# Editing a nanobody against a bacterial restriction endonuclease

The surface this nanobody covered on its target, a bacterial restriction endonuclease, had two parts. One was a helical face mixing greasy and charged side chains, and the other was a neighbouring patch of strands and loops studded with aromatic rings.

Target sequence: MIIIDIDFDIALNEARKRATTMIENGLYSRFHLSNAQRIDKALLGCLGEIAFEHYLKSKNIDYKLDETDFTIVNSDQYDFLINNKKIDIKVAKKSTSRPPTDGWTYGYPQEQNPSTKDFVIVGWIDFNRKEIGFYGWIKGVEVSKYAVVTHNTFAGYKYLTPNHEFRWGAMNKDFENLFTLIKG

Starting nanobody: QVQLVESGGGLVQAGGSLRLSCAASGSTISNNPMGWYRQAPGKERELVAAIAAMDFTYYADSVKGRFTISRDNAKNTVYLQMNSLKPEDTAVYYCNFEAPVPPSAIDGTREYWGKGTPVTVSS

This is the structural model for those sequences.
Amino acid sequence: MIIIDIDFDIALNEARKRATTMIENGLYSRFHLSNAQRIDKALLGCLGEIAFEHYLKSKNIDYKLDETDFTIVNSDQYDFLINNKKIDIKVAKKSTSRPPTDGWTYGYPQEQNPSTKDFVIVGWIDFNRKEIGFYGWIKGVEVSKYAVVTHNTFAGYKYLTPNHEFRWGAMNKDFENLFTLIKG
Amino acid sequence: QVQLVESGGGLVQAGGSLRLSCAASGSTISNNPMGWYRQAPGKERELVAAIAAMDFTYYADSVKGRFTISRDNAKNTVYLQMNSLKPEDTAVYYCNFEAPVPPSAIDGTREYWGKGTPVTVSS
């Protein structure tokens, strides 16, 4: 796993601008969520993307962004294209003082069709520590093999949409290995 | 067990002010979405004000410039300062909290509501 060396407050200010624009243009509008709930979810996604972009730049890795209109439901969307590999970035809000563990659950939305992505990266954001990290990566086709559930199987809360659910321990924590595979 | 207790409602003349409080227990409110909603008789519950991570705030157009949402993380309490009150602000005001349910990656929250505090603004 990696912790991203980034100015959190600068990244947060940029993420706020992006998230506000996305919400004004209808992101999450099909759900019965407050504006605070919508911006909070969009903020997490934007911070994850900004942090991973910062990491790629620090490693001199060339990439392209997916410019697809986010207001259209499109199962082929991704965050980054690196050497023709589609990368999807997912982040969770860290709600405890403890670090992420192999026992944590992640639910990947079925409607986003993980098998269309070469790699999925899962990380966390800790607002109290002002920390962003990436725990591991998993092939999109492997995510698609996990059972689709409507409720978190550990804590029982309802997911916003049906998810392929896996444990964070199912991911590969070696990011050097990821970029070796990407280069192919 | 998450509980939300609203207070500070009552009867006030138009042009007056009230401060609503919502004390949360059983989970920390810091950096989690919270909001104030209101419901007048015969109407649907509507968002009044919301506060998100890093205290980013949102307001319904009808209350912008008059109402302020804030929170005190040390007291685990969210506030709604309501100034320049109008008769159309008359409603029951509800506190909303999306409490985290760890471990979570997507939608890892449970939604909680207070019982409400009535506000009446007389002309």

All structures and binding effects here were computed, and would need experiments to confirm them. Residues are numbered sequentially along each chain, without an antibody scheme. Each step edited the incumbent, the best binder so far.

1. Y58E and G108S changed CDR2's Tyr58, which rested on target Asn35 and Ile39, and CDR3's Gly108, which grazed target Tyr157. Predicted binding dropped. The variant had no reliable placement on the target. Trading a ring for a charge beside an isoleucine may have hurt, though the serine could also have contributed.

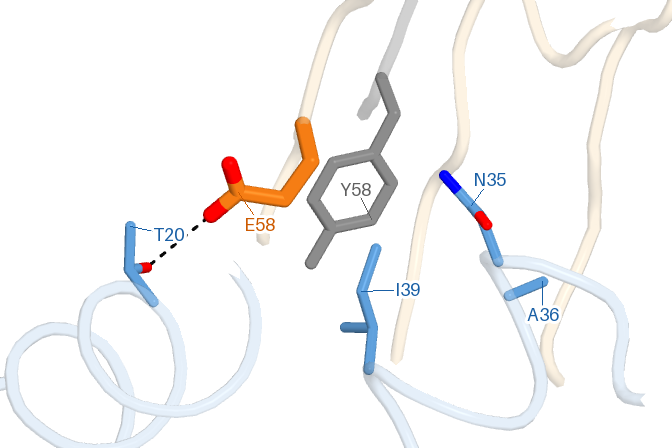
Y58E, with the old side chain gray, the new one orange, and target Thr20, Asn35, Ala36 and Ile39 blue. Each close-up shows one of several predicted models, with close polar atoms joined by dashes; the description keeps to bonds found in a majority of the models.

2. A52V and S104A altered two light contacts: Ala52 brushed target Ala36, Ile39 and Asp40, and Ser104 brushed target Ala92 and Lys93. The computed outcome was a large improvement, and both edits were kept. The binder shifted, seating Val52 against target Ile39 and Asp40, while Ala104 skimmed target Ala155. Framework Tyr37 gained a hydrogen bond to the backbone of target Ala36. Valine plausibly filled spare room, but neither edit was tested alone.

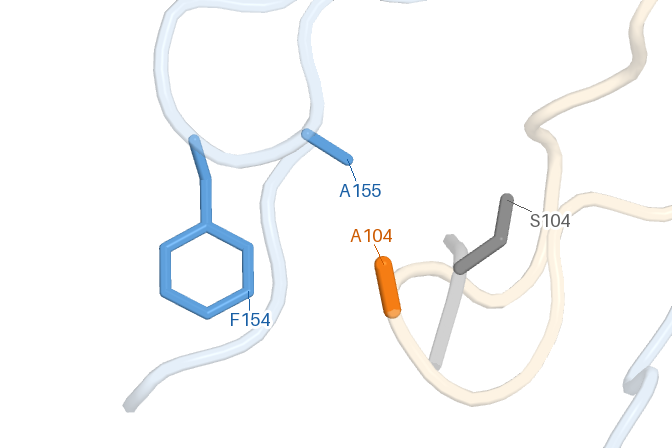
S104A near target Phe154 and Ala155, with the old binder laid onto the new pose.

3. E98Y replaced a CDR3 glutamate lying against target Gln37. In silico it looked like an upgrade, and it became the incumbent. Tyr98 covered both Ala36 and Gln37 of the target, and binder Ala105 and Asp107 picked up contacts farther along the loop. A broad ring probably suited this helical surface better than a carboxylate, which is costly to shield from water.

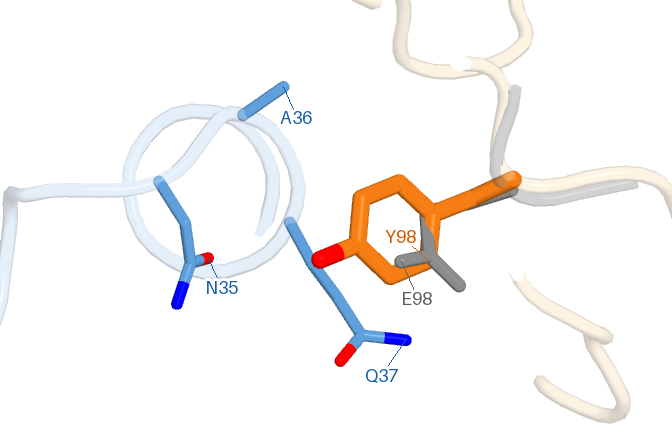
E98Y beside target Asn35, Ala36 and Gln37.

4. G35I and N96G changed two residues that only just reached target Ala36. On this prediction, they would make binding far weaker. Ile35 pressed on that alanine, but binder Pro33, Tyr37 and Ala50 each lost a contact. The added bulk may have propped the surfaces apart, or glycine may have loosened the base of CDR3.

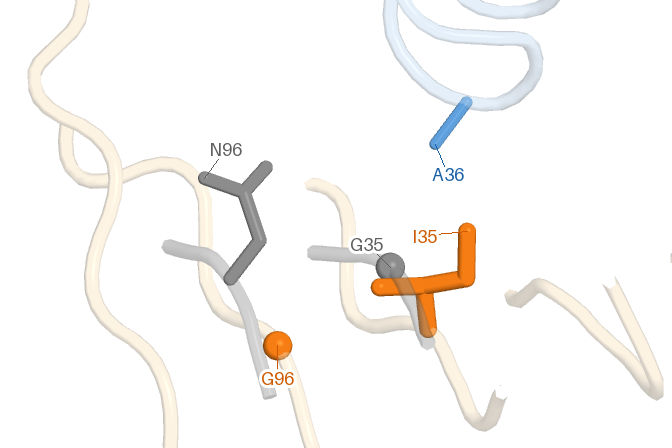
G35I and N96G around target Ala36.

5. P33D and Y58I replaced Pro33, which sat on target Ala36, Gln37 and Asp40, and Tyr58, now against target Ile23 and Ile39. The variant's modelled hold was far weaker than the incumbent's. No dependable pose emerged. One suspect was repulsion between the new aspartate and target Asp40.

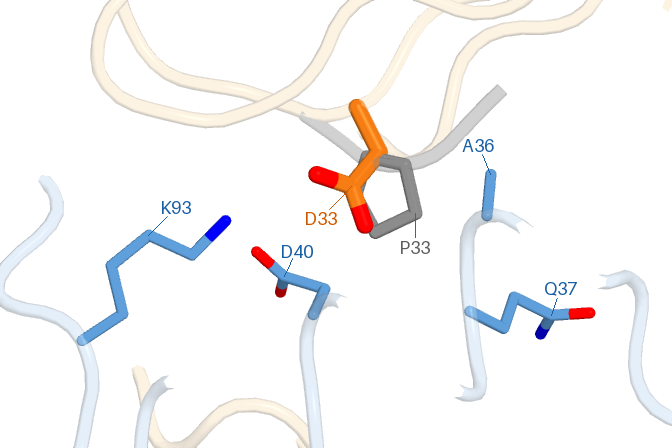
P33D with target Ala36, Gln37, Asp40 and Lys93.

6. N96V and A105V changed Asn96, at the edge of target Ala36, and Ala105, which hydrogen-bonded through its backbone to target Ser95 and leaned on target Trp104. Afterwards, the complex showed impaired binding in the model. Val96 made no lasting contact, and Val105 exchanged its partners for target Tyr157. The branched side chain may have disturbed the backbone pairing.

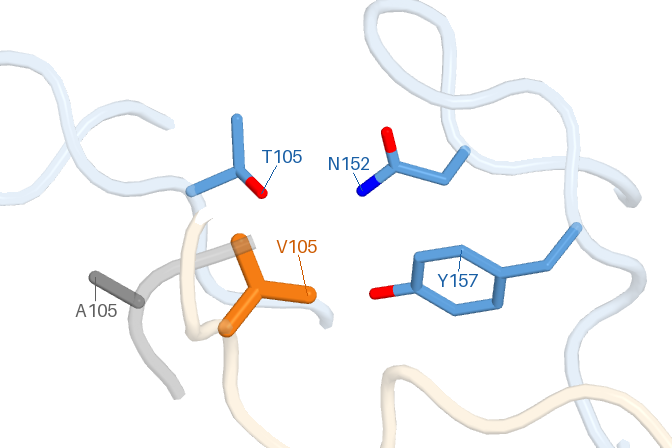
A105V near target Thr105, Asn152 and Tyr157, with the old binder laid onto the new pose.

7. M54A and P103R replaced Met54, which touched target Leu12 and Phe127, and Pro103, which lay on target Phe154. Predicted binding rose, and both edits were carried forward. Ala54 retained the Leu12 contact and a backbone hydrogen bond to target Arg16, while binder Asn31 settled onto Phe127. Arg103 merely grazed target Phe154 and Ala155. The methionine seemed dispensable, but these contacts did not clearly explain the gain.

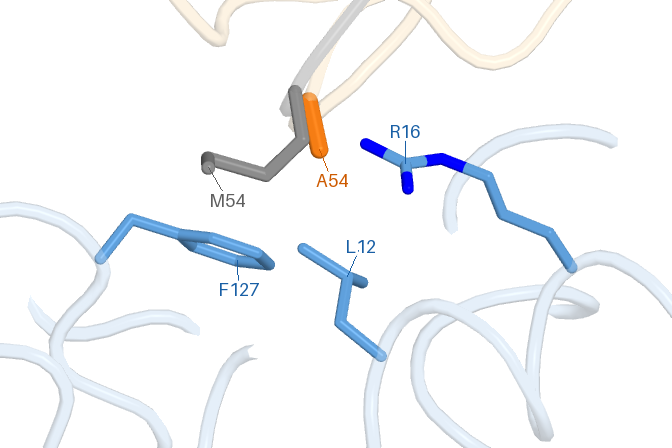
M54A among target Leu12, Arg16 and Phe127.

8. Y58I and A105E revisited Tyr58, against target Ile23, Leu33 and Ile39, and Ala105, against target Ser95 and Trp104. The predicted outcome was essentially no change, so the incumbent stayed. Ile58 still met both isoleucines, while Glu105 preserved the backbone bonds and added target Thr96. Each replacement apparently did the old residue's main job, which pointed to P33D as the likelier problem in step 5.

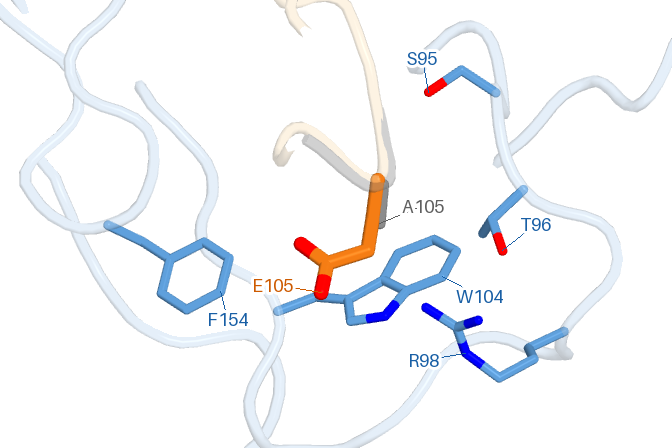
A105E with target Ser95, Thr96, Arg98, Trp104 and Phe154.

9. V52I and D107G changed Val52, nestled against target Ile39 and Asp40, and Asp107, which touched target Ala92 and hydrogen-bonded to the backbone of target Lys93. Checked computationally, the pair looked like a severe downgrade. The binder could not be placed with confidence. Isoleucine may have crowded the helix, or glycine may have freed CDR3 from an anchor.

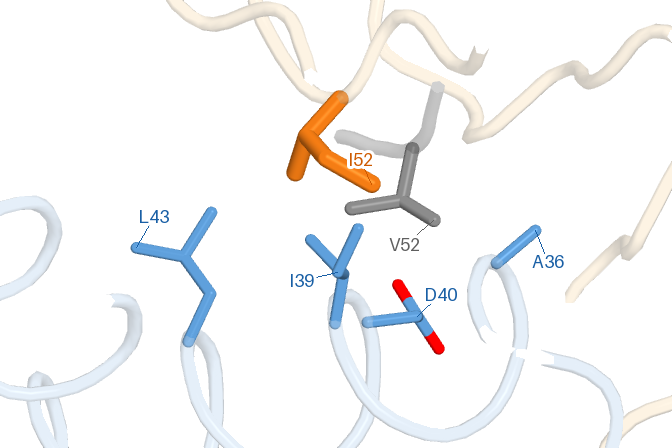
V52I facing target Ala36, Ile39, Asp40 and Leu43.

10. A50Y and A104S replaced Ala50, in contact with target Ala36, and Ala104, which by now lay on target Tyr157 and bonded through its backbone to target Ser95. By this estimate, binding would be much weaker. The pose was uncertain. A tyrosine probably could not fit where two alanines had met, although restoring the serine may also have mattered.

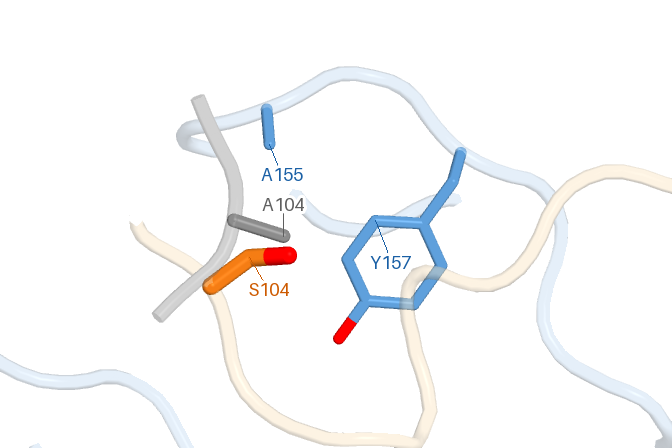
A104S near target Ala155 and Tyr157, with the variant laid onto the earlier design's pose.

11. P33V and M34I edited CDR1, where Pro33 covered target Ala36, Gln37 and Asp40, and Met34 skimmed the same alanine. The variant's computed grip was about as strong as the incumbent's, and it was not kept. Val33 held all of proline's partners, while Ile34 had no consistent contact. A compact, nonpolar side chain seemed sufficient at position 33.

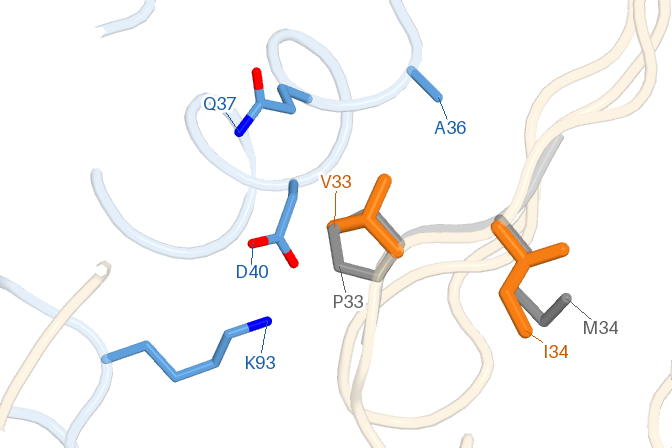
P33V and M34I beside target Ala36, Gln37, Asp40 and Lys93.

12. V52P and Y58L changed Val52, on target Ile39 and Asp40, and Tyr58, on target Ile23, Leu33 and Ile39. Following these edits, modelled binding was badly impaired. The new residues kept those partners except Leu33, but the losses spread: binder Ala54 gave up its hydrogen bond to target Arg16, and binder Phe56 left target Ile23. Proline may have distorted the CDR2 backbone.

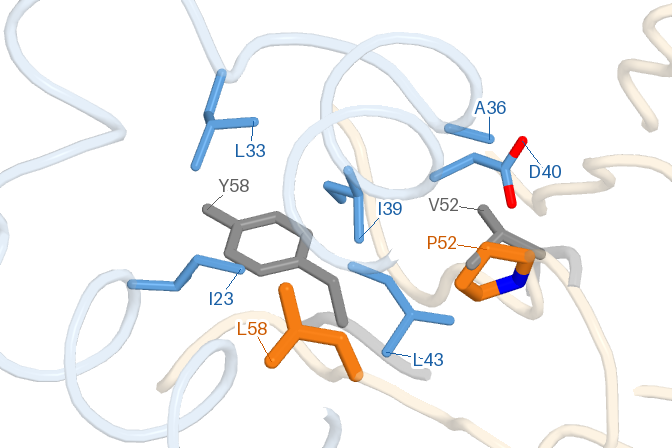
V52P and Y58L with target Ile23, Leu33, Ala36, Ile39, Asp40 and Leu43.

13. T109Y replaced a CDR3 threonine that hydrogen-bonded to target Gln37. Binding held roughly steady in the model, leaving the incumbent in place. Tyr109 bonded to target Lys93 instead, and binder Val101 met target Tyr157. Swapping one polar partner for another was apparently an even trade.

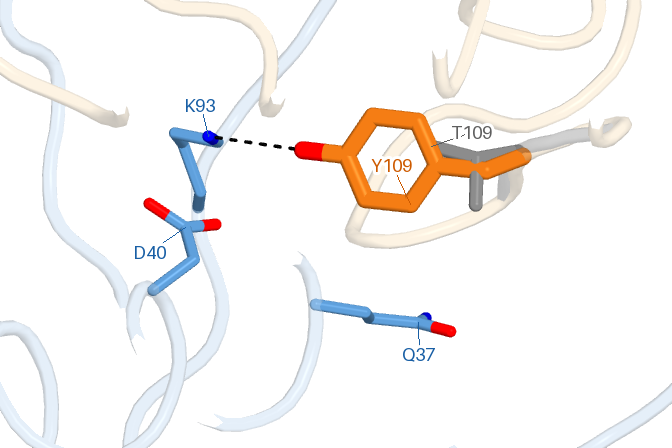
T109Y near target Gln37, Asp40 and Lys93.

14. V52A and R103P restored two starting residues, removing the valine from target Ile39 and Asp40 and the arginine from the fringe of target Phe154 and Ala155. The predicted result was a loss. Ala52 reached the same partners as valine, and Pro103 made no stable contact. Alanine perhaps filled the space less fully, though the two reversions could not be separated.

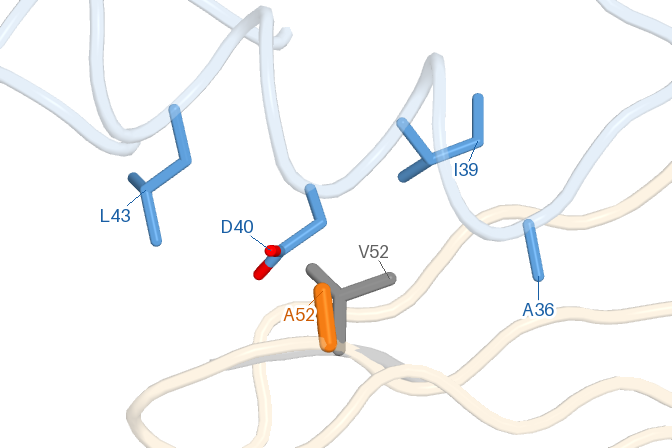
V52A opposite target Ala36, Ile39, Asp40 and Leu43.

15. P33K and V52P changed two residues touching target Asp40, with Pro33 also on target Ala36 and Gln37, and Val52 on target Ile39. In silico, this looked like a major downgrade. No convincing arrangement was found. Lysine might have paired with the aspartate, but its length, or proline's constraint on CDR2, probably outweighed any attraction.

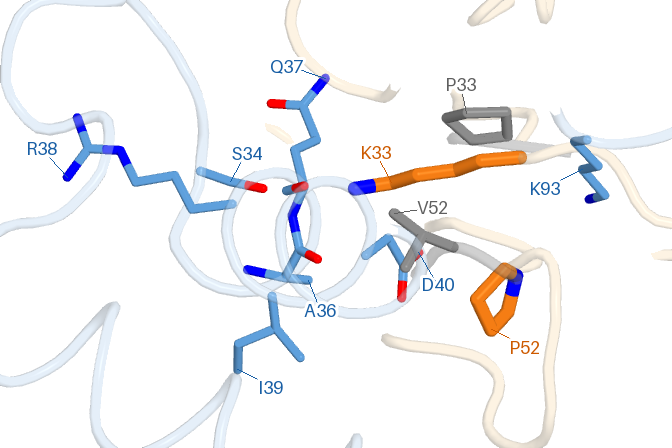
P33K and V52P with target residues including Ala36, Gln37, Ile39 and Asp40.

16. V52E put a glutamate where valine had lain against target Ile39 and Asp40. On this prediction, binding would be far weaker. The model offered no trustworthy pose. The likely reason was that a longer, negatively charged side chain suited neither the greasy isoleucine nor the like-charged aspartate.

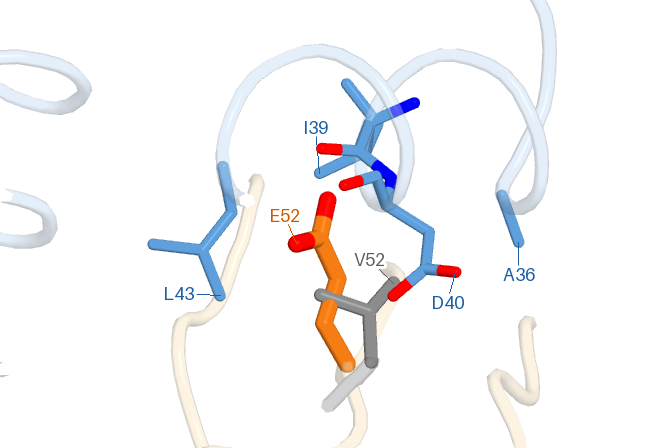
V52E near target Ala36, Ile39, Asp40 and Leu43, with the variant laid onto the earlier design's pose.

The best design came from step 7. It carried A52V, M54A, E98Y, P103R and S104A, and was predicted to bind far better than the starting nanobody, with a confidently modelled interface.

Final nanobody: QVQLVESGGGLVQAGGSLRLSCAASGSTISNNPMGWYRQAPGKERELVAAIVAADFTYYADSVKGRFTISRDNAKNTVYLQMNSLKPEDTAVYYCNFYAPVPRAAIDGTREYWGKGTPVTVSS

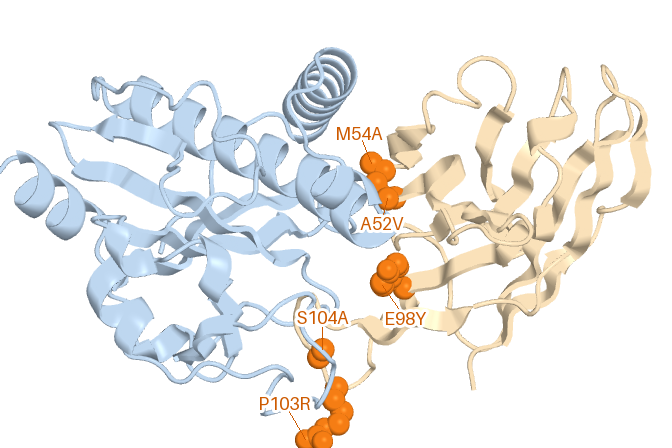
The final complex, with the target pale blue, the binder pale orange, and side chains that differ from the start as orange spheres.

On the target's helical face, the predictions favored a close, largely nonpolar fit around Ala36, Ile39 and Asp40. For the binder, that meant valine at 52, proline or valine at 33, and small residues at 35 and 50. Binder rings at Tyr37, Phe56, Tyr58 and Tyr98 surrounded this core, with Tyr98 the only gain traced to a single edit. Isoleucine appeared acceptable at 58.

On the strands and loops, the favored designs hydrogen-bonded binder residues 104, 105 and 107 to target Ser95 and Lys93, mostly through the backbone, while binder Ile106 lay against target Trp104 and Trp168. Glutamate at binder position 105 and tyrosine at 109 were tolerated. The predictions argued most directly against glutamate at 52. On the weaker evidence of paired edits, they also discouraged proline or isoleucine there, charge at 33, glutamate at 58, bulk at 35 or 50, and changes that cost CDR3 its backbone hydrogen bonds.